Client: Which surface of the target does this binder cover? The target is a NUDIX domain-containing protein from Eubacteriales, and the binder is a nanobody, numbered sequentially along its chain.
Target sequence: MNRHFTVSIYVVNNNRVLLHKHKKAQILLPVGGHIELNELPEETAKREALEETGIEIELYDIDSLKDKNIDNEREKVLINPIHTIWGEIEKGHEHIDFVFYATSMTDELRPQEDESLNLRWYSEKELKEIKDHLLKDVYYMAQEAIELCRCKKK
Starting binder sequence: QVQLQESGGGLVQAGGSLRLSCAVSGSSLRDLTIDWYRQAPGKQRELVASLNIFGQTKYADSVKGRFTITRDNAKNTVYLQMNSLKPEDTAVYYCHAILLSRSFRHDFREYWGQGTQVTVSS

Modelled complex:
Amino acid sequence: MNRHFTVSIYVVNNNRVLLHKHKKAQILLPVGGHIELNELPEETAKREALEETGIEIELYDIDSLKDKNIDNEREKVLINPIHTIWGEIEKGHEHIDFVFYATSMTDELRPQEDESLNLRWYSEKELKEIKDHLLKDVYYMAQEAIELCRCKKK
Amino acid sequence: QVQLQESGGGLVQAGGSLRLSCAVSGSSLRDLTIDWYRQAPGKQRELVASLNIFGQTKYADSVKGRFTITRDNAKNTVYLQMNSLKPEDTAVYYCHAILLSRSFRHDFREYWGQGTQVTVSS
């Protein structure tokens, strides 16, 4: 049994969410990737977003345990994912995906040369227009990310 | 495991037609993006047609209007209808499948068939 840990990141700017079209599968997905050896999930989220889009992100913190002053020299509170999903790509090959929402200060995309370049920002209206061509969880989480990040902005 | 078996290749005169089939086992077509690639002698393998899980299609410019990719979910089979064939279409045609982990960019599995020869004579 092979179980891998991954992140997915829905990046929001100006009430729009960033999705990319997977070059081979031709479906829309959030940015994301595998958690590397010795990487924290939030480090993976920031690294994958920067590599794939050129954007620095701020992760949305839905539960601010950091305000409880429980950090010490050897332990720090991390940002929780918004959702955690178990999945199986084929029998005996599993993923645990940590889903983060994030904001960015810019919408200017500068992906690294060897990354997939089919990136686009989608508004709530645009997501609804293409709903039948989105995976159900991608549709739900893309809309939720816009809503949550908009509320925080206020 | 996903397995792909092509059939329908052969020799045809220019202007003729062929239909390639790709029989899929080990997964439902509903979970796969299915492509046709071709490789002519001395050339790189090129994408010819693609059909994603939502039924959306994509074609190489060189075959638009002549080739059509379709699927039959009941038979778990994808077809490439090739009309108005030209000698330049001579190649080995490969069925290719992508099984994507759902909600993730990161992992997918690729599967290739063994290929079927299409030869278009003048």
């Amino acid at each position: 049994m092979n179980r891998h840990f991954t992140v997915s990141i829905y990046v929001v700017n100006n009430n729009r969410v960033l999705l990319h079209k997977h070059k081979k599968a031709q479906i829309l997905l959030p940015v994301g990737g595998h958690i590397e050896l010795n990487e924290l999930p939030e480090e993976t989220a920031k690294r994958e977003a920067l590599e794939e889009t050129g954007i620095e992100i701020e992760l949305y913190d839905i539960d601010s345990l950091k305000d409880k002053n429980i950090d010490n020299e050897r332990e720090k509170v991390l940002i929780n994912p918004i959702h955690t999903i178990w999945g199986e790509i084929e029998k005996g090959h599993e993923h645990i995906d940590f889903v983060f929402y994030a904001t960015s200060m810019t919408d200017e995309l500068r992906p690294q040369e060897d990354e997939s370049l089919n990136l686009r920002w989608y508004s709530e209206k645009e997501l609804k227009e293409i709903k039948d061509h989105l995976l159900k969880d991608v549709y739900y989480m893309a809309q939720e990310a816009i809503e949550l990040c908009r509320c925080k902005k206020k | 495991q996903v397995q792909l078996q092509e059939s329908g290749g052969g020799l045809v005169q220019a202007g003729g037609s062929l239909r390639l089939s790709c029989a899929v086992s080990g997964s439902s077509l509903r979970d796969l993006t299915i492509d046709w690639y071709r490789q002519a002698p001395g050339k790189q393998r090129e994408l010819v047609a693609s059909l994603n899980i939502f039924g959306q299609t994509k074609y190489a410019d060189s075959v638009k209007g002549r080739f059509t990719i379709t699927r039959d979910n009941a038979k778990n089979t994808v077809y490439l209808q090739m009309n108005s064939l030209k000698p330049e279409d001579t190649a080995v045609y490969y069925c290719h499948a992508i099984l994507l982990s759902r909600s993730f960019r990161h992992d997918f599995r690729e599967y290739w068939g063994q290929g079927t020869q299409v030869t278009v004579s003048s």

Consultant: It covers a patch with two characters. One side is greasy: the target's A25 and I27, with H133, L134 and L135 on a nearby loop, meet the binder's CDR1 and CDR2. The other is polar and largely acidic, with E52, E90 and E115 among histidines H34, H93 and H95, and it faces the long CDR3. The binder's R105 and R109 pair with those acids, while its E110 pairs with the target's K24. Both the structures and the binding outcomes are computed from a model's view of the interface, not measured.

Client: Could you advise whether F104R weakens or strengthens the binder's grip? F104, in CDR3, lies against the target's H95.

Consultant: Neither; the predicted grip is essentially unchanged, so the baseline stays. R104 leaves H95 for G33 and H34, with a hydrogen bond to H34. The binder's H106 loses its own contacts with those two residues, so the mutant probably trades one set of contacts for another.

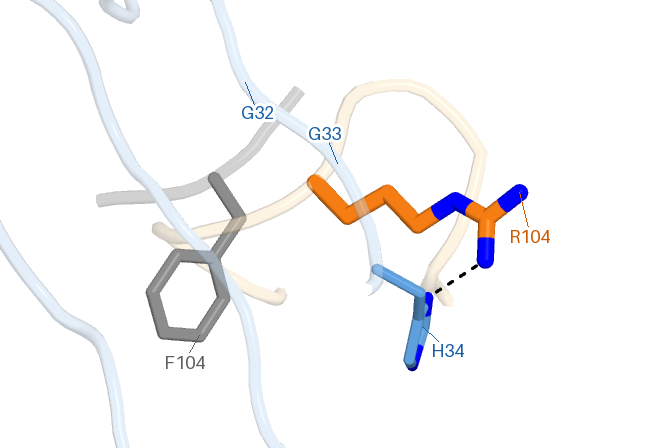
F104R beside the target's G32, G33 and H34, with the old side chain in gray, the new one in orange and target residues in blue. Each close-up shows one of several predicted models, with close polar atoms joined by dashes; some don't hold up in repeat predictions, and the text doesn't count them.

Client: Does S101F leave the affinity intact? S101, also in CDR3, touches I89 and hydrogen-bonds to H95.

Consultant: Yes, affinity is predicted to stay about the same, and the baseline is kept. F101 gives up the hydrogen bond but lies against E88 and I89. The larger hydrophobic surface plausibly compensates for the lost polar contact.

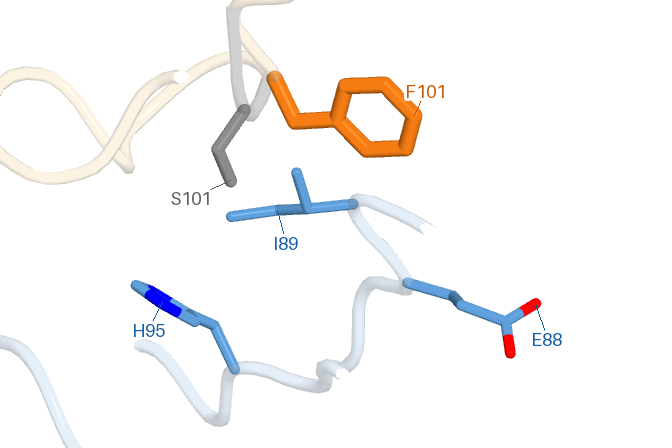
S101F beside the target's E88, I89 and H95.

Client: What's the likely effect of S103R? The backbone of S103 hydrogen-bonds to the target's S8.

Consultant: Likely no real change, by the prediction, so this mutation isn't carried forward either. R103 loses the S8 bond and forms salt bridges with D97 and D137. Positive charge suits those acids, but the contacts don't explain why two new salt bridges bring no net gain.

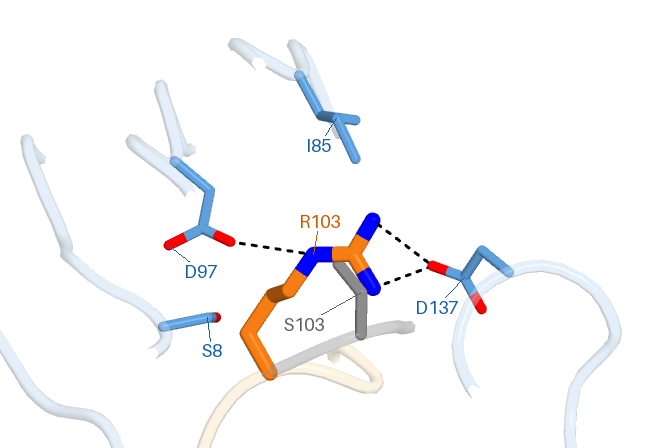
S103R beside the target's S8, I85, D97 and D137.

Client: Estimate whether F54Y, S101Q and S103K together improve, impair or maintain binding. F54, in CDR2, sits among I27, H133, L134 and L135; S101 and S103 are as before.

Consultant: They likely impair it, and by a large margin in the prediction. The baseline stands. The model doesn't settle on a reliable placement for this mutant, so there are no new contacts to interpret, and the loss can't be pinned on any one of the three.

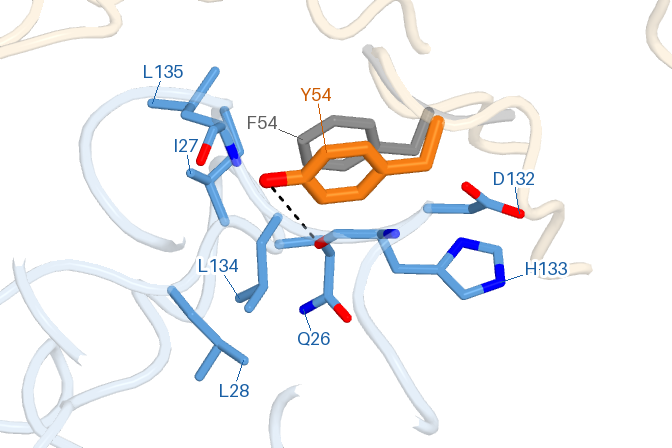
F54Y beside the target's Q26, I27, L28, D132, H133, L134 and L135.

Client: Would I98V weaken or strengthen the grip? I98, early in CDR3, rests on K24 and A25.

Consultant: It's predicted to strengthen it, so I98V joins the baseline. V98 is slightly smaller and still rests on K24 and A25, while H106 loses touch with H34. Nothing in those contacts accounts for the gain; they show only that the shorter side chain keeps its place.

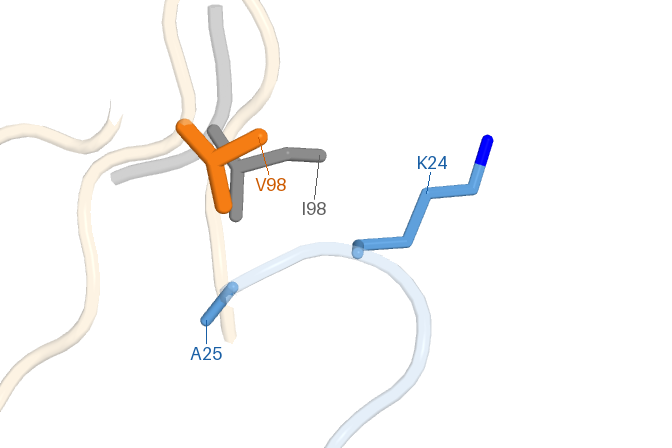
I98V beside the target's K24 and A25.

Client: Does T33S leave affinity intact? T33, in CDR1, touches A25 and hydrogen-bonds to that residue's backbone.

Consultant: No, affinity is predicted to drop, and T33 stays. S33 keeps both the hydrogen bond and the contact with A25. What it lacks is threonine's methyl group, so a little lost hydrophobic contact is the likely reason.

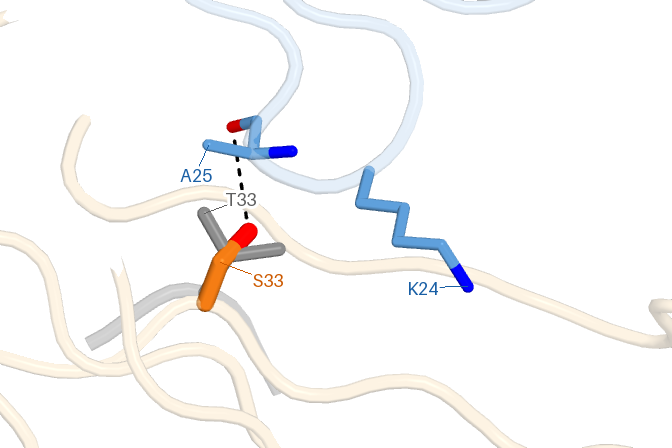
T33S beside the target's K24 and A25.

Client: And the likely effect of R102G with F108Y? Both are in CDR3. R102 only grazes I85 and D137, while F108 lies against H22 and K24.

Consultant: Likely a gain in binding, as modelled, and both mutations enter the baseline. G102 has only slight contact with L135 and D137, and Y108 still lies against H22 and K24. The whole pose shifts, and R105 loses its salt bridge with E115. The contacts don't explain the gain, and the pair doesn't show which mutation matters.

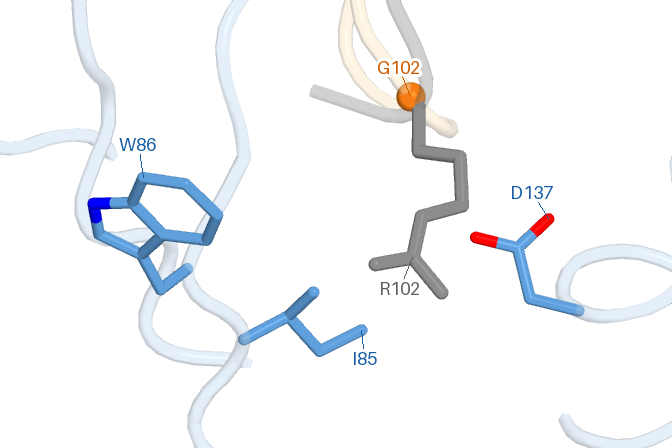
R102G beside the target's I85, W86 and D137.

Client: Estimate what S50L does: improve, impair or maintain? S50, in CDR2, has only marginal contact with Q26.

Consultant: It likely improves predicted binding, and L50 is carried forward. L50 now rests firmly against Q26. Elsewhere, S101 hydrogen-bonds to the backbone of E88, F104 reaches D97, and H106 bonds to H20 while leaving G33. The larger side chain probably helps by covering surface that serine left mostly untouched.

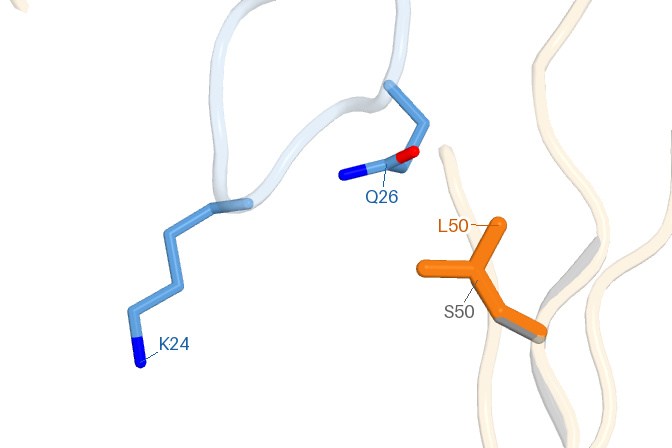
S50L beside the target's K24 and Q26.

Client: On this baseline, does S101L weaken or strengthen the grip? S101 now bonds to the backbone of E88 and touches I89.

Consultant: Neither, according to the prediction, so S101 remains for now. L101 keeps I89 but loses the hydrogen bond. L100 gains H22 and H106 regains G33, but H106 gives up H20 and its bond to the backbone of P30. Hydrophobic gains and polar losses seem to balance.

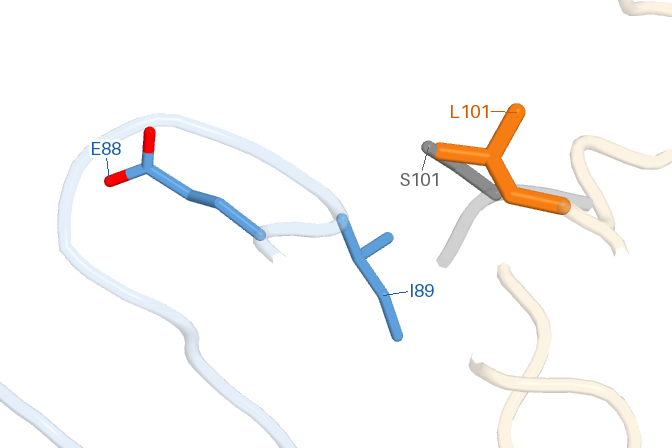
S101L beside the target's E88 and I89.

Client: Does the mutant T33M, G102Y, R105L keep its affinity? T33 still bonds to the backbone of A25, G102 only skims G87 and E88, and R105 touches L29 and L135 and forms a salt bridge with D137.

Consultant: No, affinity is predicted to drop sharply, and the baseline is unchanged. M33 has only light contact with K24 and A25, Y102 with L135 and D137, and L105 keeps L29 alone. H106 also loses H20 and the P30 backbone bond, though it gains G33. Losing the charge pair with D137 probably hurts, but the three mutations can't be separated.

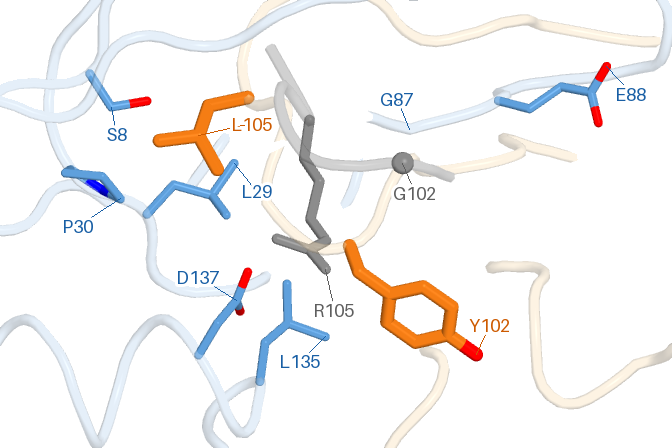
R105L and G102Y beside the target's S8, L29, P30, G87, E88, L135 and D137.

Client: What's the likely effect of T33I, L100Y and F104Y? T33 is as before, L100 lies on A25 and I27, and F104 now touches T6, G32, G33, H95 and D97.

Consultant: Likely a large loss in binding, as computed, so none is kept. I33 still meets A25 but has no hydrogen bond. Y100 adds L135, while Y104 swaps T6, G32 and G33 for G87. N52 loses I27, V98 loses K24, and H106 gains G33 but loses its bond to H20. The missing bond at position 33 may contribute, though the blame is shared among three mutations.

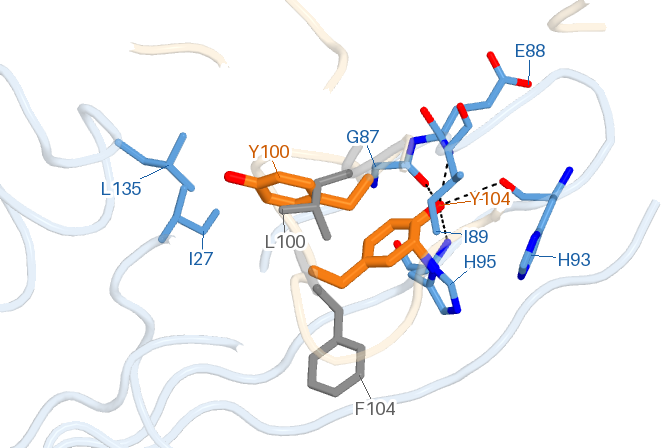
F104Y and L100Y beside the target's I27, G87, E88, I89, H93, H95 and L135.

Client: Estimate the result of S101L, S103K and F104V together. S101 and F104 have the contacts already described, and S103 touches I85 and bonds to its backbone.

Consultant: They likely improve predicted binding, and all three join the baseline. L101 stays on I89. K103 reaches P30, L135 and V138 and forms a salt bridge with D137. V104 keeps T6, G32 and G33 but leaves H95 and D97. L100 gains H22, and R105 bonds to the backbone of G32 and, through its own backbone, to H22; H106 loses H20 and P30. The new charge pair at D137 is a plausible contributor. S101L alone made no real difference, but the trio doesn't separate S103K from F104V.

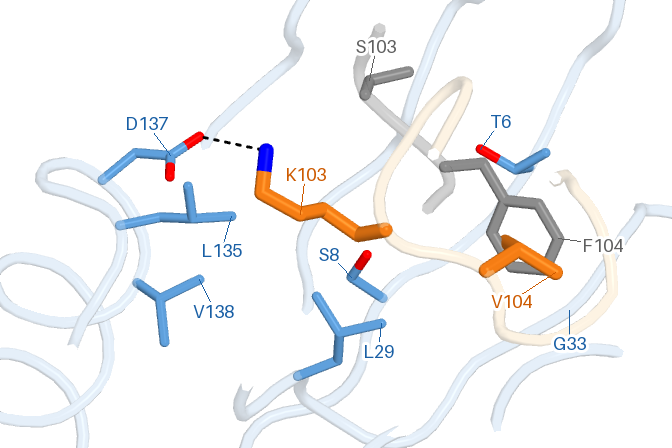
F104V and S103K beside the target's T6, S8, L29, G33, L135, D137 and V138.

Client: Would G102R with R105Y weaken or strengthen the grip? G102 just brushes I89. R105 holds salt bridges with E48, E52 and E115, touches E52 and L117, and has the G32 and H22 bonds you mention.

Consultant: It's predicted to weaken it greatly, and the baseline stays. R102 forms a salt bridge with D97 and touches H95. Y105 keeps the backbone bond to H22 and lies on H20, but has no salt bridges. D107 and R109 gain bonds to H95 and H93. One new charge pair probably can't replace three, though the two mutations aren't tested apart here.

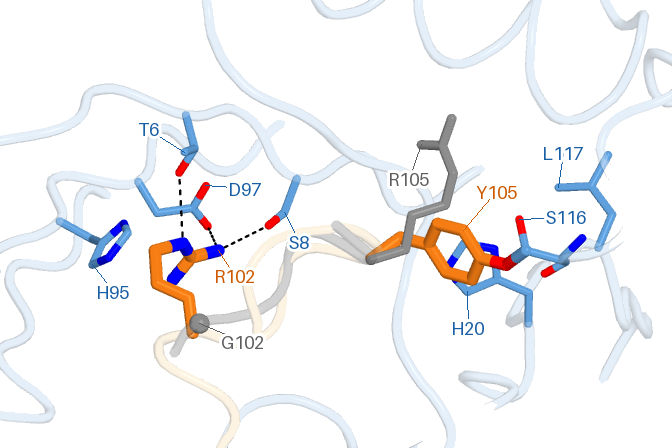
R105Y and G102R beside the target's T6, S8, H20, H95, D97, S116 and L117.

Client: Does G102L leave affinity intact? G102 has the same faint contact with I89.

Consultant: No, a drop is predicted, so G102 is retained. L102 rests on H95, K103 adds L29, and D107 bonds to H95. R105, however, loses its bond to the backbone of G32, which may outweigh the added contacts.

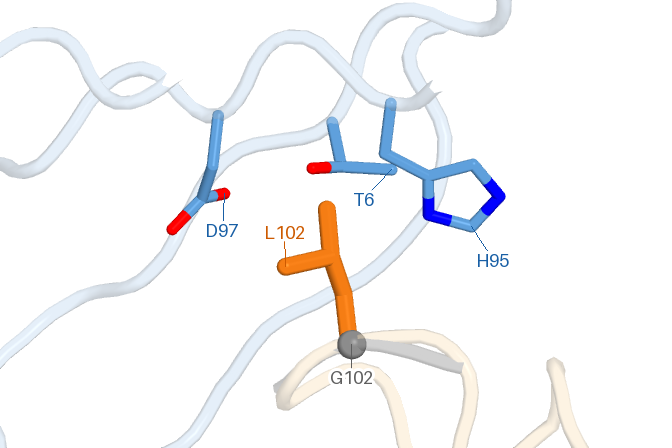
G102L beside the target's T6, H95 and D97.

Client: And the likely effect of K103N? K103 touches P30, L135 and V138 and pairs with D137.

Consultant: Likely a loss in binding, by the prediction, so K103 stays. N103 keeps P30, adds L29 and hydrogen-bonds to D137, but it is shorter and uncharged. D107 gains a bond to H95, while R105 loses its G32 bond and its salt bridge with E48. Losing the positive charge facing D137 is the likeliest reason.

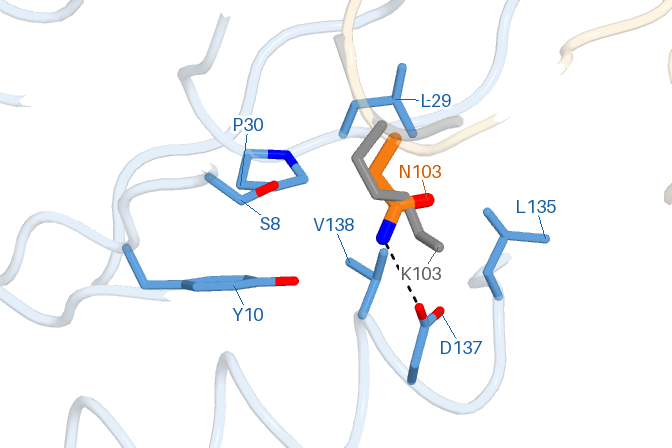
K103N beside the target's S8, Y10, L29, P30, L135, D137 and V138.

Client: Which design is best overall, then?

Consultant: The baseline carrying S50L, I98V, S101L, R102G, S103K, F104V and F108Y. Its binding is predicted to be far better than the start's, with a confidently modelled interface.
Best binder sequence: QVQLQESGGGLVQAGGSLRLSCAVSGSSLRDLTIDWYRQAPGKQRELVALLNIFGQTKYADSVKGRFTITRDNAKNTVYLQMNSLKPEDTAVYYCHAVLLLGKVRHDYREYWGQGTQVTVSS

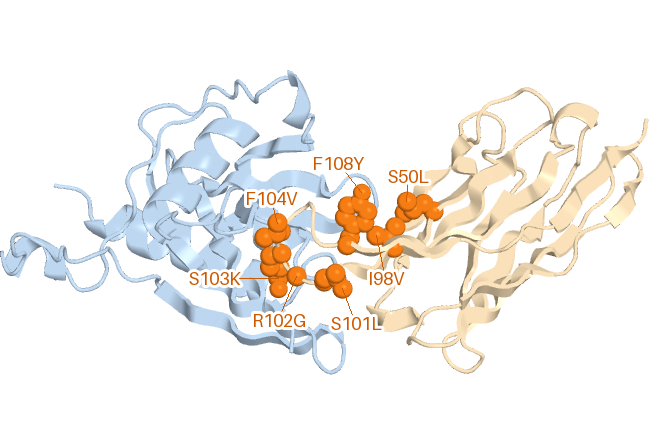
The whole complex, target in pale blue and binder in pale orange, with side chains that differ from the start shown as orange spheres.

Client: So what does this target want from a binder?

Consultant: The predictions favor a small side chain at 33 that both hydrogen-bonds to A25's backbone and offers a methyl group: threonine beats serine, and the mutants with methionine or isoleucine there fare badly, though never alone. They favor leucine at 50 against Q26 and valine at 98 beside K24 and A25. F54 fills the greasy pocket around I27 and L135, but its one replacement came with others, so its importance is unproven.

In CDR3, position 101 tolerates phenylalanine or leucine against I89. Glycine looks best at 102, where leucine alone costs binding. Lysine at 103 suits D137 in the best design and asparagine doesn't, although arginine brought no gain at the start. Valine at 104 is compatible with that design, but its own share is unknown. Arginine at 105 should face the acidic cluster of E48, E52 and E115; both mutants that lose it fall sharply, each with other changes. R109 and E110 pair with E90 and K24, but neither is tested.

What to avoid, on these predictions, is giving up positive charge opposite the target's acids, or adding bulk at 102 for the sake of extra contacts.